Edits to a minibinder against a Thermodesulfobacterium STAS domain-containing protein

Target sequence: MNDLKRLPYSEDEKMNDLKTLTHLRDEIFETNISLNVKNNEVIVSGDVVSISDYWLIKEKVINLVEKGNKEIIITFNDAEFLSSSIIGFFLKLVLKDRINLKLKAKNPQFRSFMEILGLVKTFQIENNINYTAS

Starting binder: SIDDALRAVIEYLYEVKRRVAEGEDVDVEEARRRVREKEKMPPSPEQRALWEMNRDILYFLLDELQ

A model of the two together, with the target as the first chain:
Amino acid sequence: MNDLKRLPYSEDEKMNDLKTLTHLRDEIFETNISLNVKNNEVIVSGDVVSISDYWLIKEKVINLVEKGNKEIIITFNDAEFLSSSIIGFFLKLVLKDRINLKLKAKNPQFRSFMEILGLVKTFQIENNINYTAS
Amino acid sequence: SIDDALRAVIEYLYEVKRRVAEGEDVDVEEARRRVREKEKMPPSPEQRALWEMNRDILYFLLDELQ
């Protein structure tokens, strides 16, 4: 496990190995985030890396949906990107469950990451997220 | 080219999103098969991670739809 993280990799190989490592480590369930829920908003601090992080976010969001919320805001204080698992879940929320989902982020790299994936409009990510970091 | 391979996966992801949004059935096994066929298209290592990220997002969306 540690050997894979220490090898000199290209960015592409690093992304592949990170996915593989996350899958292989799911049995450990490391938690790297903290959550604060206010009404229809979930505030996520820390980097969203592990399957436990995904599961915690999913659990809180599902709870809000079950309480009848049609609009959900998720604010990421630190994350630069999201794992494919959470993005797939968010797409299901938007497309199948018809939830009005808005993602906000303090780290400007988050919007750049989502722009590369073509998801800025899908998740309603604002152009001026940087002003919320102050 | 790299751009063509990436565009093809993204366009297929958009088609799946459209079908789900419109309440159409999505044949999950056919969708997985089409993605596997596209996996041989990216020629460059520096673009492969982005291609694989889009592929993985589609796989997780399909899993959530089952």

Every structure and binding outcome here comes from computation, not from experiment.

1. With Ala21Leu and Glu22Asp, predicted binding is far weaker than that of the parent sequence, here the starting binder. In binder helix 1, Ala21 hydrogen-bonds through its backbone to target Arg98, which Glu22 only grazes. The mutant has no reliable placement on the target. A backbone bond gains nothing from a bigger side chain, so leucine may crowd the spot, though Asp22 could also contribute.

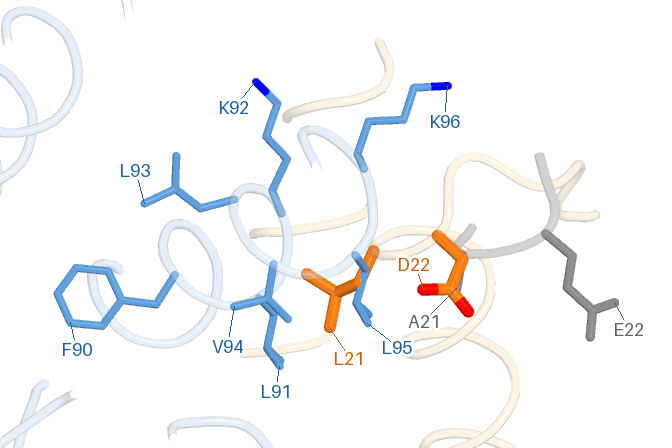
Ala21Leu and Glu22Asp near target Leu95 and Lys96, with old side chains gray, new ones orange and target residues blue. These views use one predicted model apiece and draw its polar contacts as dashes; only those that persist from model to model count as bonds in the text.

2. For Ile57Met with Glu64Ala, predicted affinity falls sharply. Both sit in binder helix 3. Ile57 rests against target Ser84, Ile87 and Leu117, while Glu64 hydrogen-bonds to target Tyr54, forms a salt bridge with Lys58 and lies against Phe89 and Lys92. No dependable complex emerges. Alanine cannot make either polar bond, and flexible methionine may fit less snugly than isoleucine.

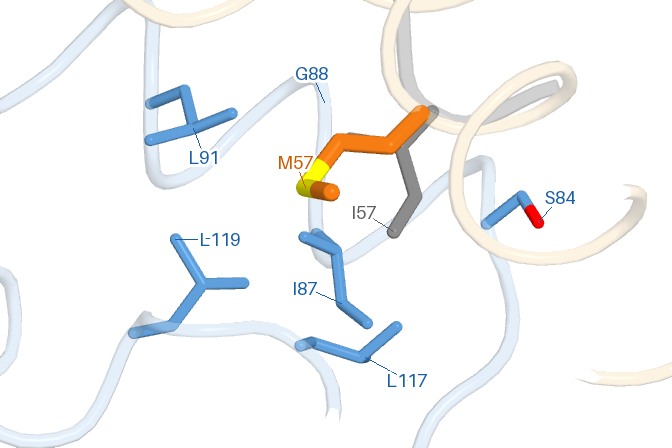
Ile57Met beside target Ser84, Ile87 and Leu117.

3. Met53Ile plus Leu61Tyr is a large predicted step back. In helix 3, the binder's Met53 touches target Ser83, Ser84, Phe113 and Leu117, and its Leu61 meets target Leu91 and Lys92. The mutant's position is uncertain. Isoleucine is shorter than methionine and branches near the backbone, while tyrosine is bulkier than leucine, so either could spoil the fit.

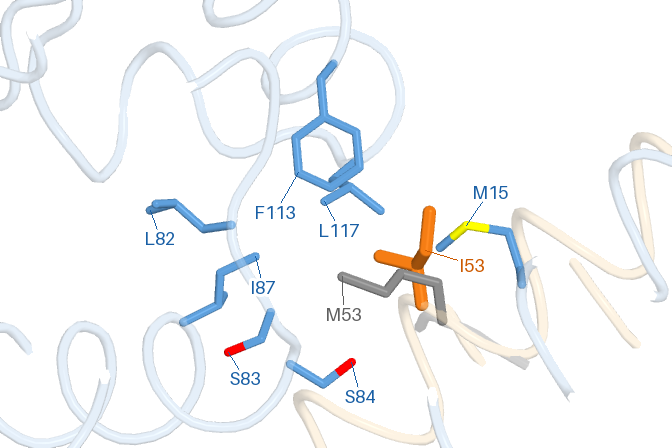
Met53Ile near target Ser84, Phe113 and Leu117.

4. The Tyr14Asn, Met53Glu mutant is expected to bind much less tightly than the parent sequence. Tyr14, in binder helix 1, only brushes target Gly118, and the mutant cannot be placed with confidence. I suspect Glu53 more, since it would put a charge against the target's hydrophobic Phe113 and Leu117, but the edits are not tested separately.

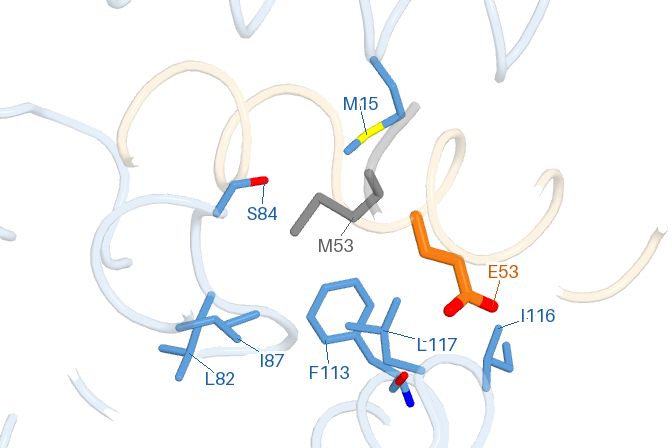
Met53Glu near target Ile87, Phe113 and Leu117.

5. If the binder acquires Arg48Ser and Glu64Asn, the modelled complex is far less stable. Arg48, in helix 3, has no lasting target contact, which points toward position 64. Asparagine is neutral and shorter than glutamate, so it cannot keep the salt bridge to target Lys58 and may not reach Tyr54. The mutant settles into no trustworthy arrangement.

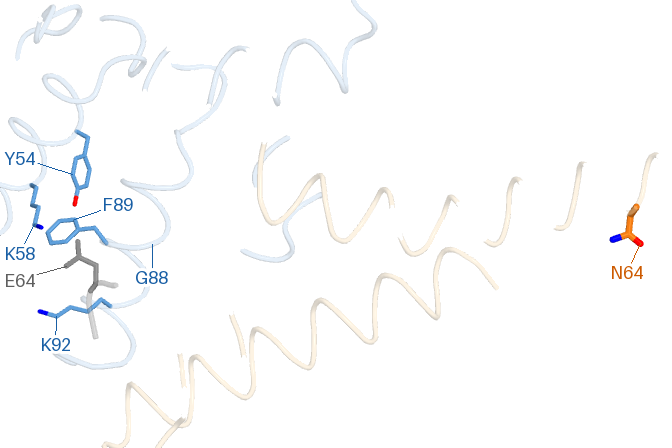
Glu64Asn with target Tyr54, Lys58, Phe89 and Lys92.

6. For Asp56Val and Leu61Gln, the prediction is that binding is well down. Asp56, in binder helix 3, just skims target Ser84, and the mutant has no clear binding position. Glutamine offers a polar amide where leucine supplies a hydrocarbon surface to target Leu91 and the stem of Lys92, a plausible cost.

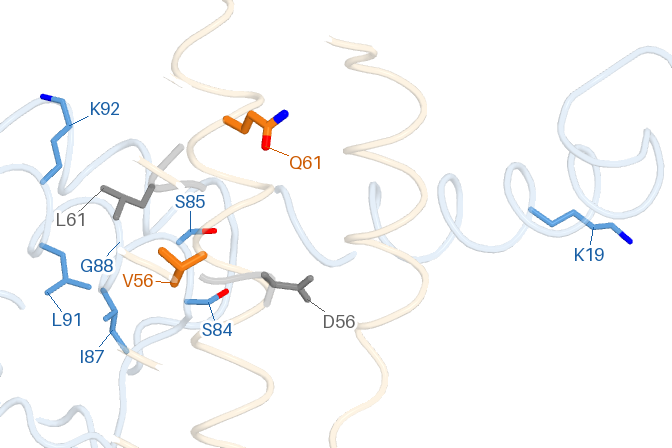
Asp56Val and Leu61Gln near target Ser84, Leu91 and Lys92.

7. With Leu50Phe and Leu61Tyr, computed binding is much weaker than in the parent sequence. Leu50, early in binder helix 3, leans on target Ile116. Both leucines become aromatic rings, which may be too large, and the placement becomes unreliable. Tyr61 also appears in mutant 3, so this says little about Phe50 alone.

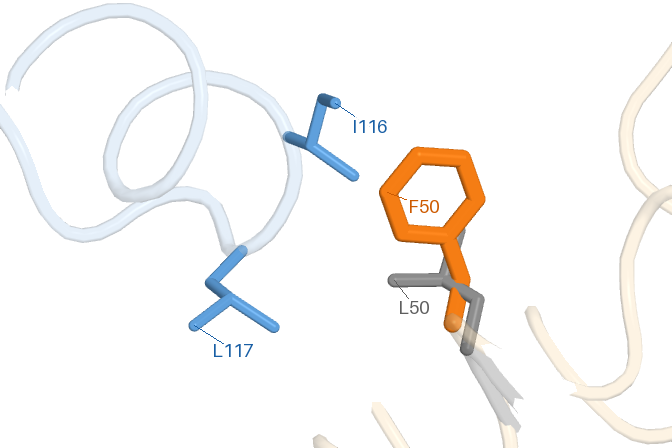
Leu50Phe beside target Ile116 and Leu117.

8. For Val20Ala with Met53Ile, expected affinity drops steeply. Val20, in binder helix 1, sits against target Leu95 and Lys96, and alanine would cover less of that surface. Ile53 may again lack the reach of methionine toward target Phe113. With no credible complex to inspect, neither explanation can be confirmed.

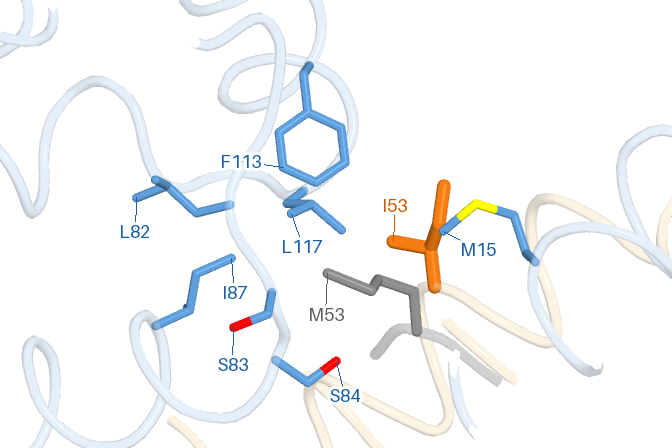
Met53Ile among target Ser83, Ile87 and Phe113.

9. Val20Phe plus Phe60Leu is a major predicted regression. Phe60, in binder helix 3, lies over target Ser84 and Ser85, small residues that leave room for a flat ring. Leucine may cover them poorly, while Phe20 may crowd target Leu95 and Lys96. The mutant finds no convincing position, and both shrinking and enlarging Val20 have now accompanied losses.

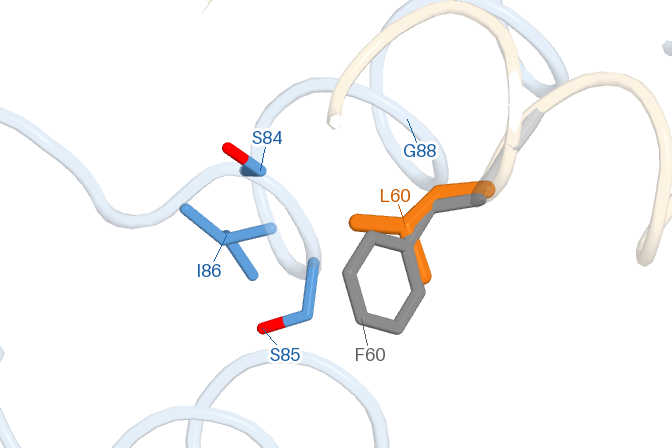
Phe60Leu over target Ser84 and Ser85.

10. The Ile10Phe, Ala21Gly mutant is predicted to bind far more tightly than the parent sequence. In binder helix 1, Gly21 keeps the backbone hydrogen bond to target Arg98, and neither residue at position 10 makes a steady contact, so the contacts do not explain the gain. Glycine might ease a close approach, consistent with the leucine result in mutant 1, or phenylalanine might firm up the binder's core. Both edits join the parent sequence.

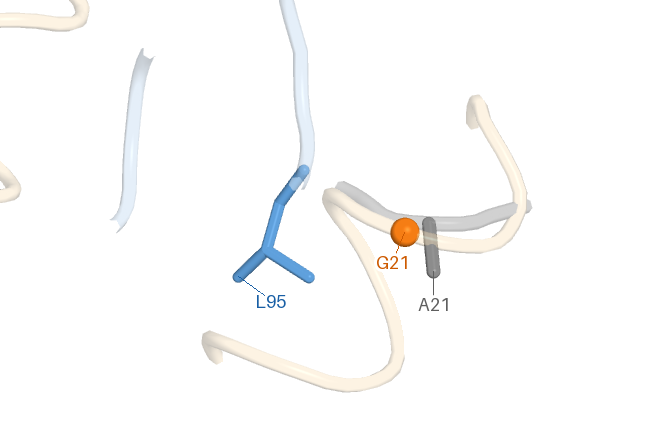
Ala21Gly beside target Leu95.

11. If the binder takes on Pro42Glu and Gln47Asn, the computed complex is more stable. Position 42 is in a binder loop and position 47 is in helix 3, and neither has a persistent target contact before or after. Any effect is presumably indirect, perhaps on how the loop leads into that helix. Both edits are carried forward with Phe10 and Gly21.

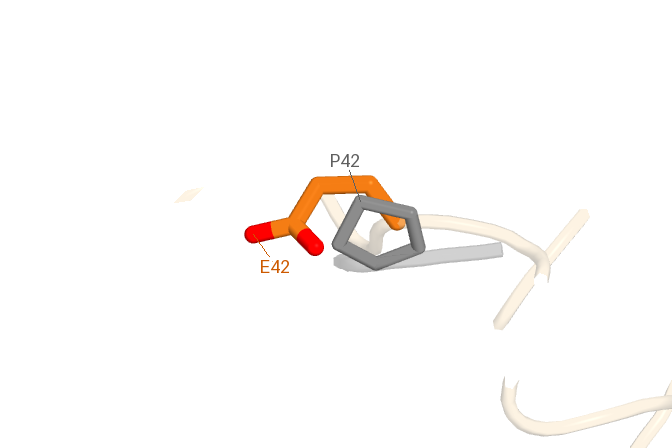
Pro42Glu, with no target residue close enough to be drawn.

12. For Lys38Leu and Asn54Val, predicted binding is sharply down. Lys38, in binder helix 2, makes no steady target contact, and Asn54, in helix 3, only grazes target Leu117. Such slight contacts do not explain why the mutant loses its defined position. Replacing two polar residues with hydrophobic ones might disturb the binder's own fold.

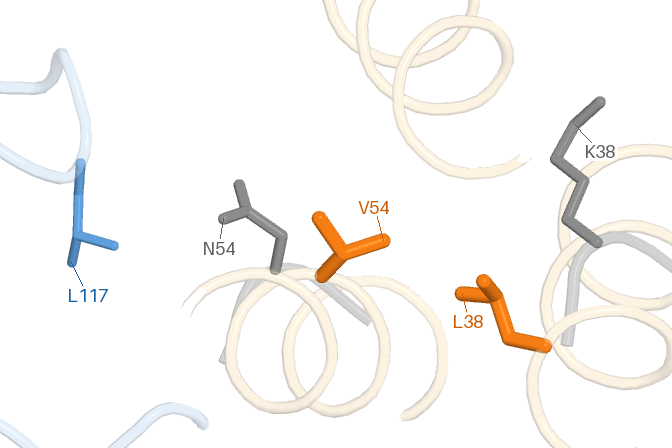
Asn54Val and Lys38Leu, shown with target Leu117.

13. With Val16Leu and Met53Ile, modelled binding is far weaker than that of the parent sequence. Val16, in binder helix 1, has no regular contact with the target, whereas Met53 now touches target Ser84, Phe113 and Leu117. Ile53 again comes with an unreliable placement, this time with a different partner edit, which suggests that hydrophobicity is not enough and methionine's long, unbranched shape matters.

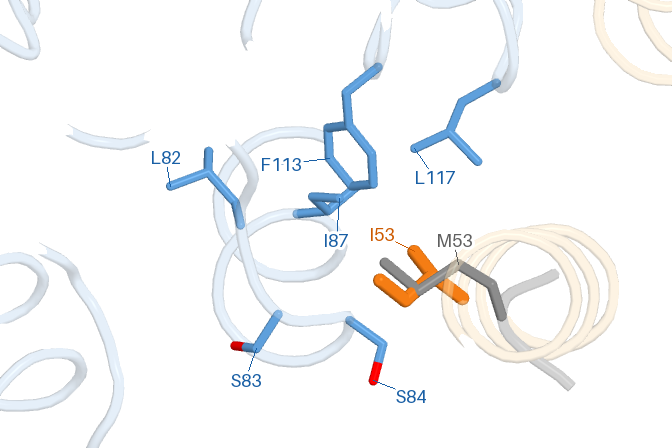
Met53Ile facing target Ser84, Phe113 and Leu117.

14. For Phe60Leu with Leu61Glu, computed affinity falls a long way. The binder gives up the ring over target Ser84 and Ser85 and gains a charge where leucine meets target Leu91. Target Lys92 might look like a partner for glutamate, but no well-defined complex forms. Lost hydrophobic contact at either position could be responsible.

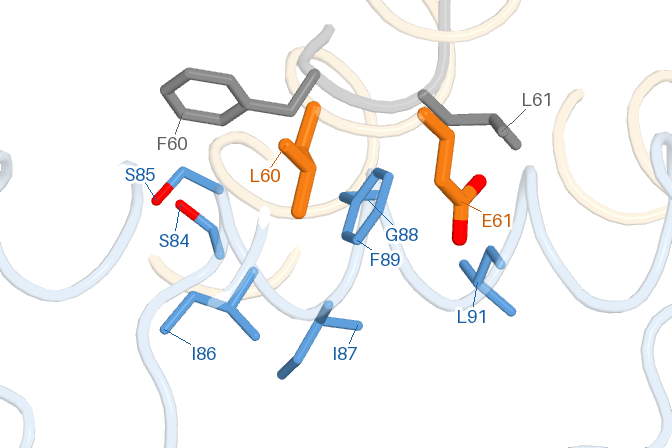
Leu61Glu and Phe60Leu near target Ser84, Ser85 and Leu91.

15. Leu61Phe plus Glu64Val is a large predicted setback. The binder shifts on the target: Phe61 touches target Ser84 instead of Leu91 and Lys92, and Val64 merely brushes target Leu91. The bonds from position 64 to target Tyr54 and Lys58 are gone. Losing that polar anchor while adding a bulky ring probably unseats helix 3.

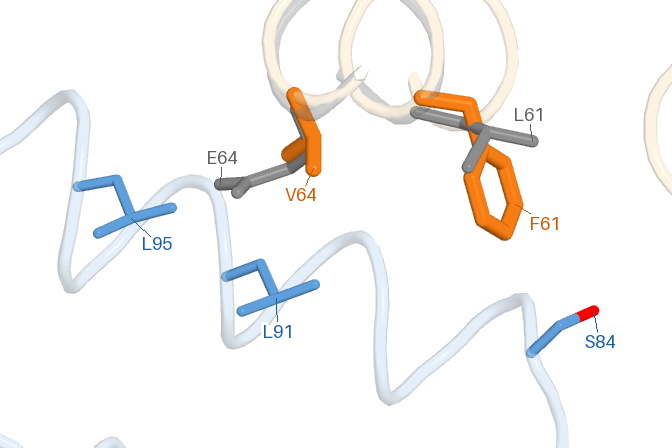
Glu64Val and Leu61Phe with target Ser84, Leu91 and Leu95.

16. The Lys17Ile, Phe60Tyr mutant is expected to bind much less tightly than the parent sequence. In binder helix 1, Ile17 touches target Leu91 and Leu95 just as lysine does, and Tyr60 still covers target Ser84 and Ser85. The unchanged partners leave the loss unexplained. Lysine's long stem may fit better than a branched chain, or tyrosine's hydroxyl may be awkward to accommodate.

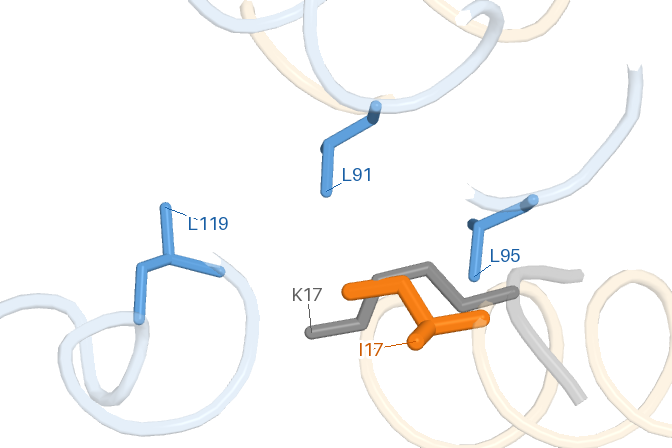
Lys17Ile beside target Leu91, Leu95 and Leu119.

17. If the binder gets Phe10Ile and Asp63Ala, the predicted complex is much less stable. In the current parent sequence Phe10 lightly touches target Leu117, and the restored isoleucine has no steady contact. Position 63, in helix 3, has none either way. This hints that Phe10 contributes to the gain in mutant 10, although Ala63 prevents a clean comparison.

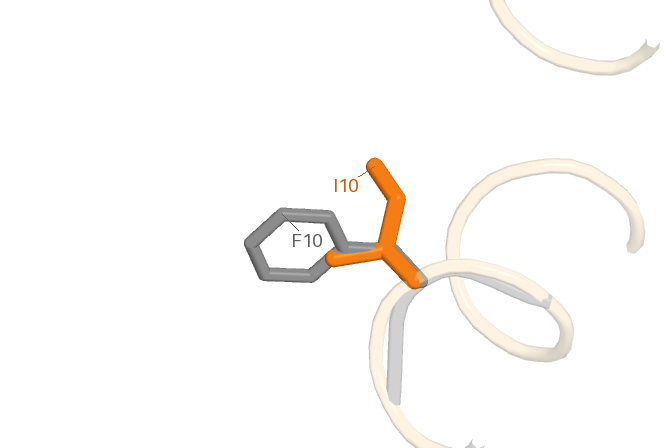
Phe10Ile, with no target residue near enough to appear.

18. For Phe60Tyr and Glu64Gln, expected binding is far down, and the mutant has no dependable placement. Glutamine keeps glutamate's length and can hydrogen-bond, but cannot form the salt bridge with target Lys58. A need for that charge would fit every replacement tried at binder position 64, though Tyr60, shared with mutant 16, may also be costly.

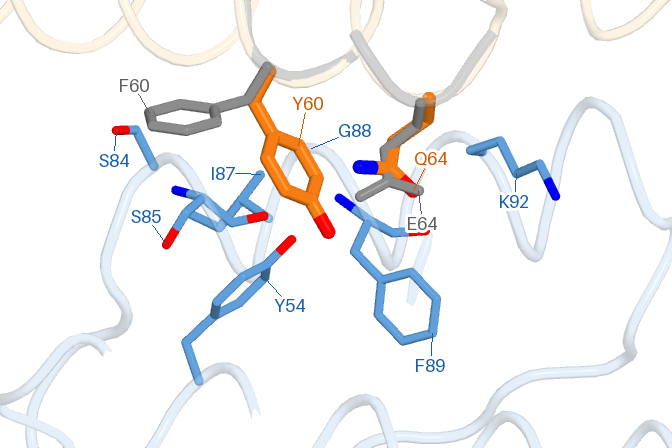
Glu64Gln and Phe60Tyr with target Tyr54, Ser84, Ser85 and Lys92.

The best design overall is mutant 11, carrying Ile10Phe, Ala21Gly, Pro42Glu and Gln47Asn. It has a confidently modelled interface and is predicted to bind far better than the starting binder.

Best sequence: SIDDALRAVFEYLYEVKRRVGEGEDVDVEEARRRVREKEKMEPSPENRALWEMNRDILYFLLDELQ

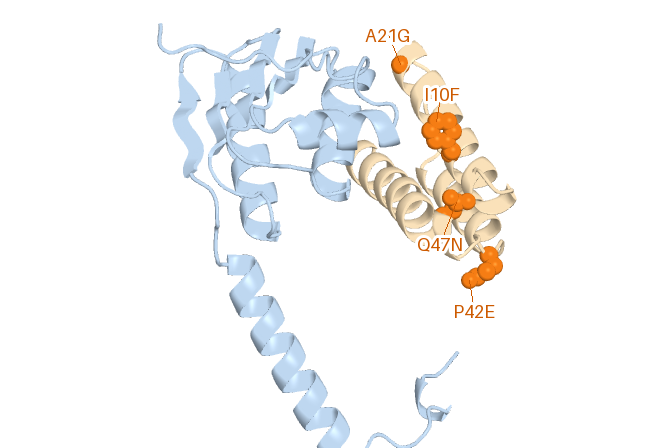
The whole final complex, with the target pale blue, the binder pale orange and side chains that differ from the start as orange spheres.

The predictions favor a binder whose helix 3 presents a closely fitted hydrophobic face: Leu50 against target Ile116, Met53 against Phe113 and Leu117, Ile57 against Ile87 and Leu117, Phe60 over Ser84 and Ser85, Leu61 against Leu91 and Lys92, and Leu65 against Lys96. They also favor a long acidic side chain at binder position 64, where glutamate reaches target Tyr54 and Lys58.

In helix 1, the preferred arrangement has Lys17 along target Leu91 and Leu95, medium-sized Val20 against Leu95 and Lys96, and a tiny residue at 21 whose backbone bonds to target Arg98. Phe10 and the Glu42, Asn47 pair are worth keeping, though they make little or no target contact.

The predictions argue against branching or charge at binder position 53, aromatic or polar replacements at 61, leucine or tyrosine at 60, bulk at 21 and a neutral residue at 64. Since all edits come in pairs, the warnings best supported are those that recur with different partners, at 53, 60, 61 and 64.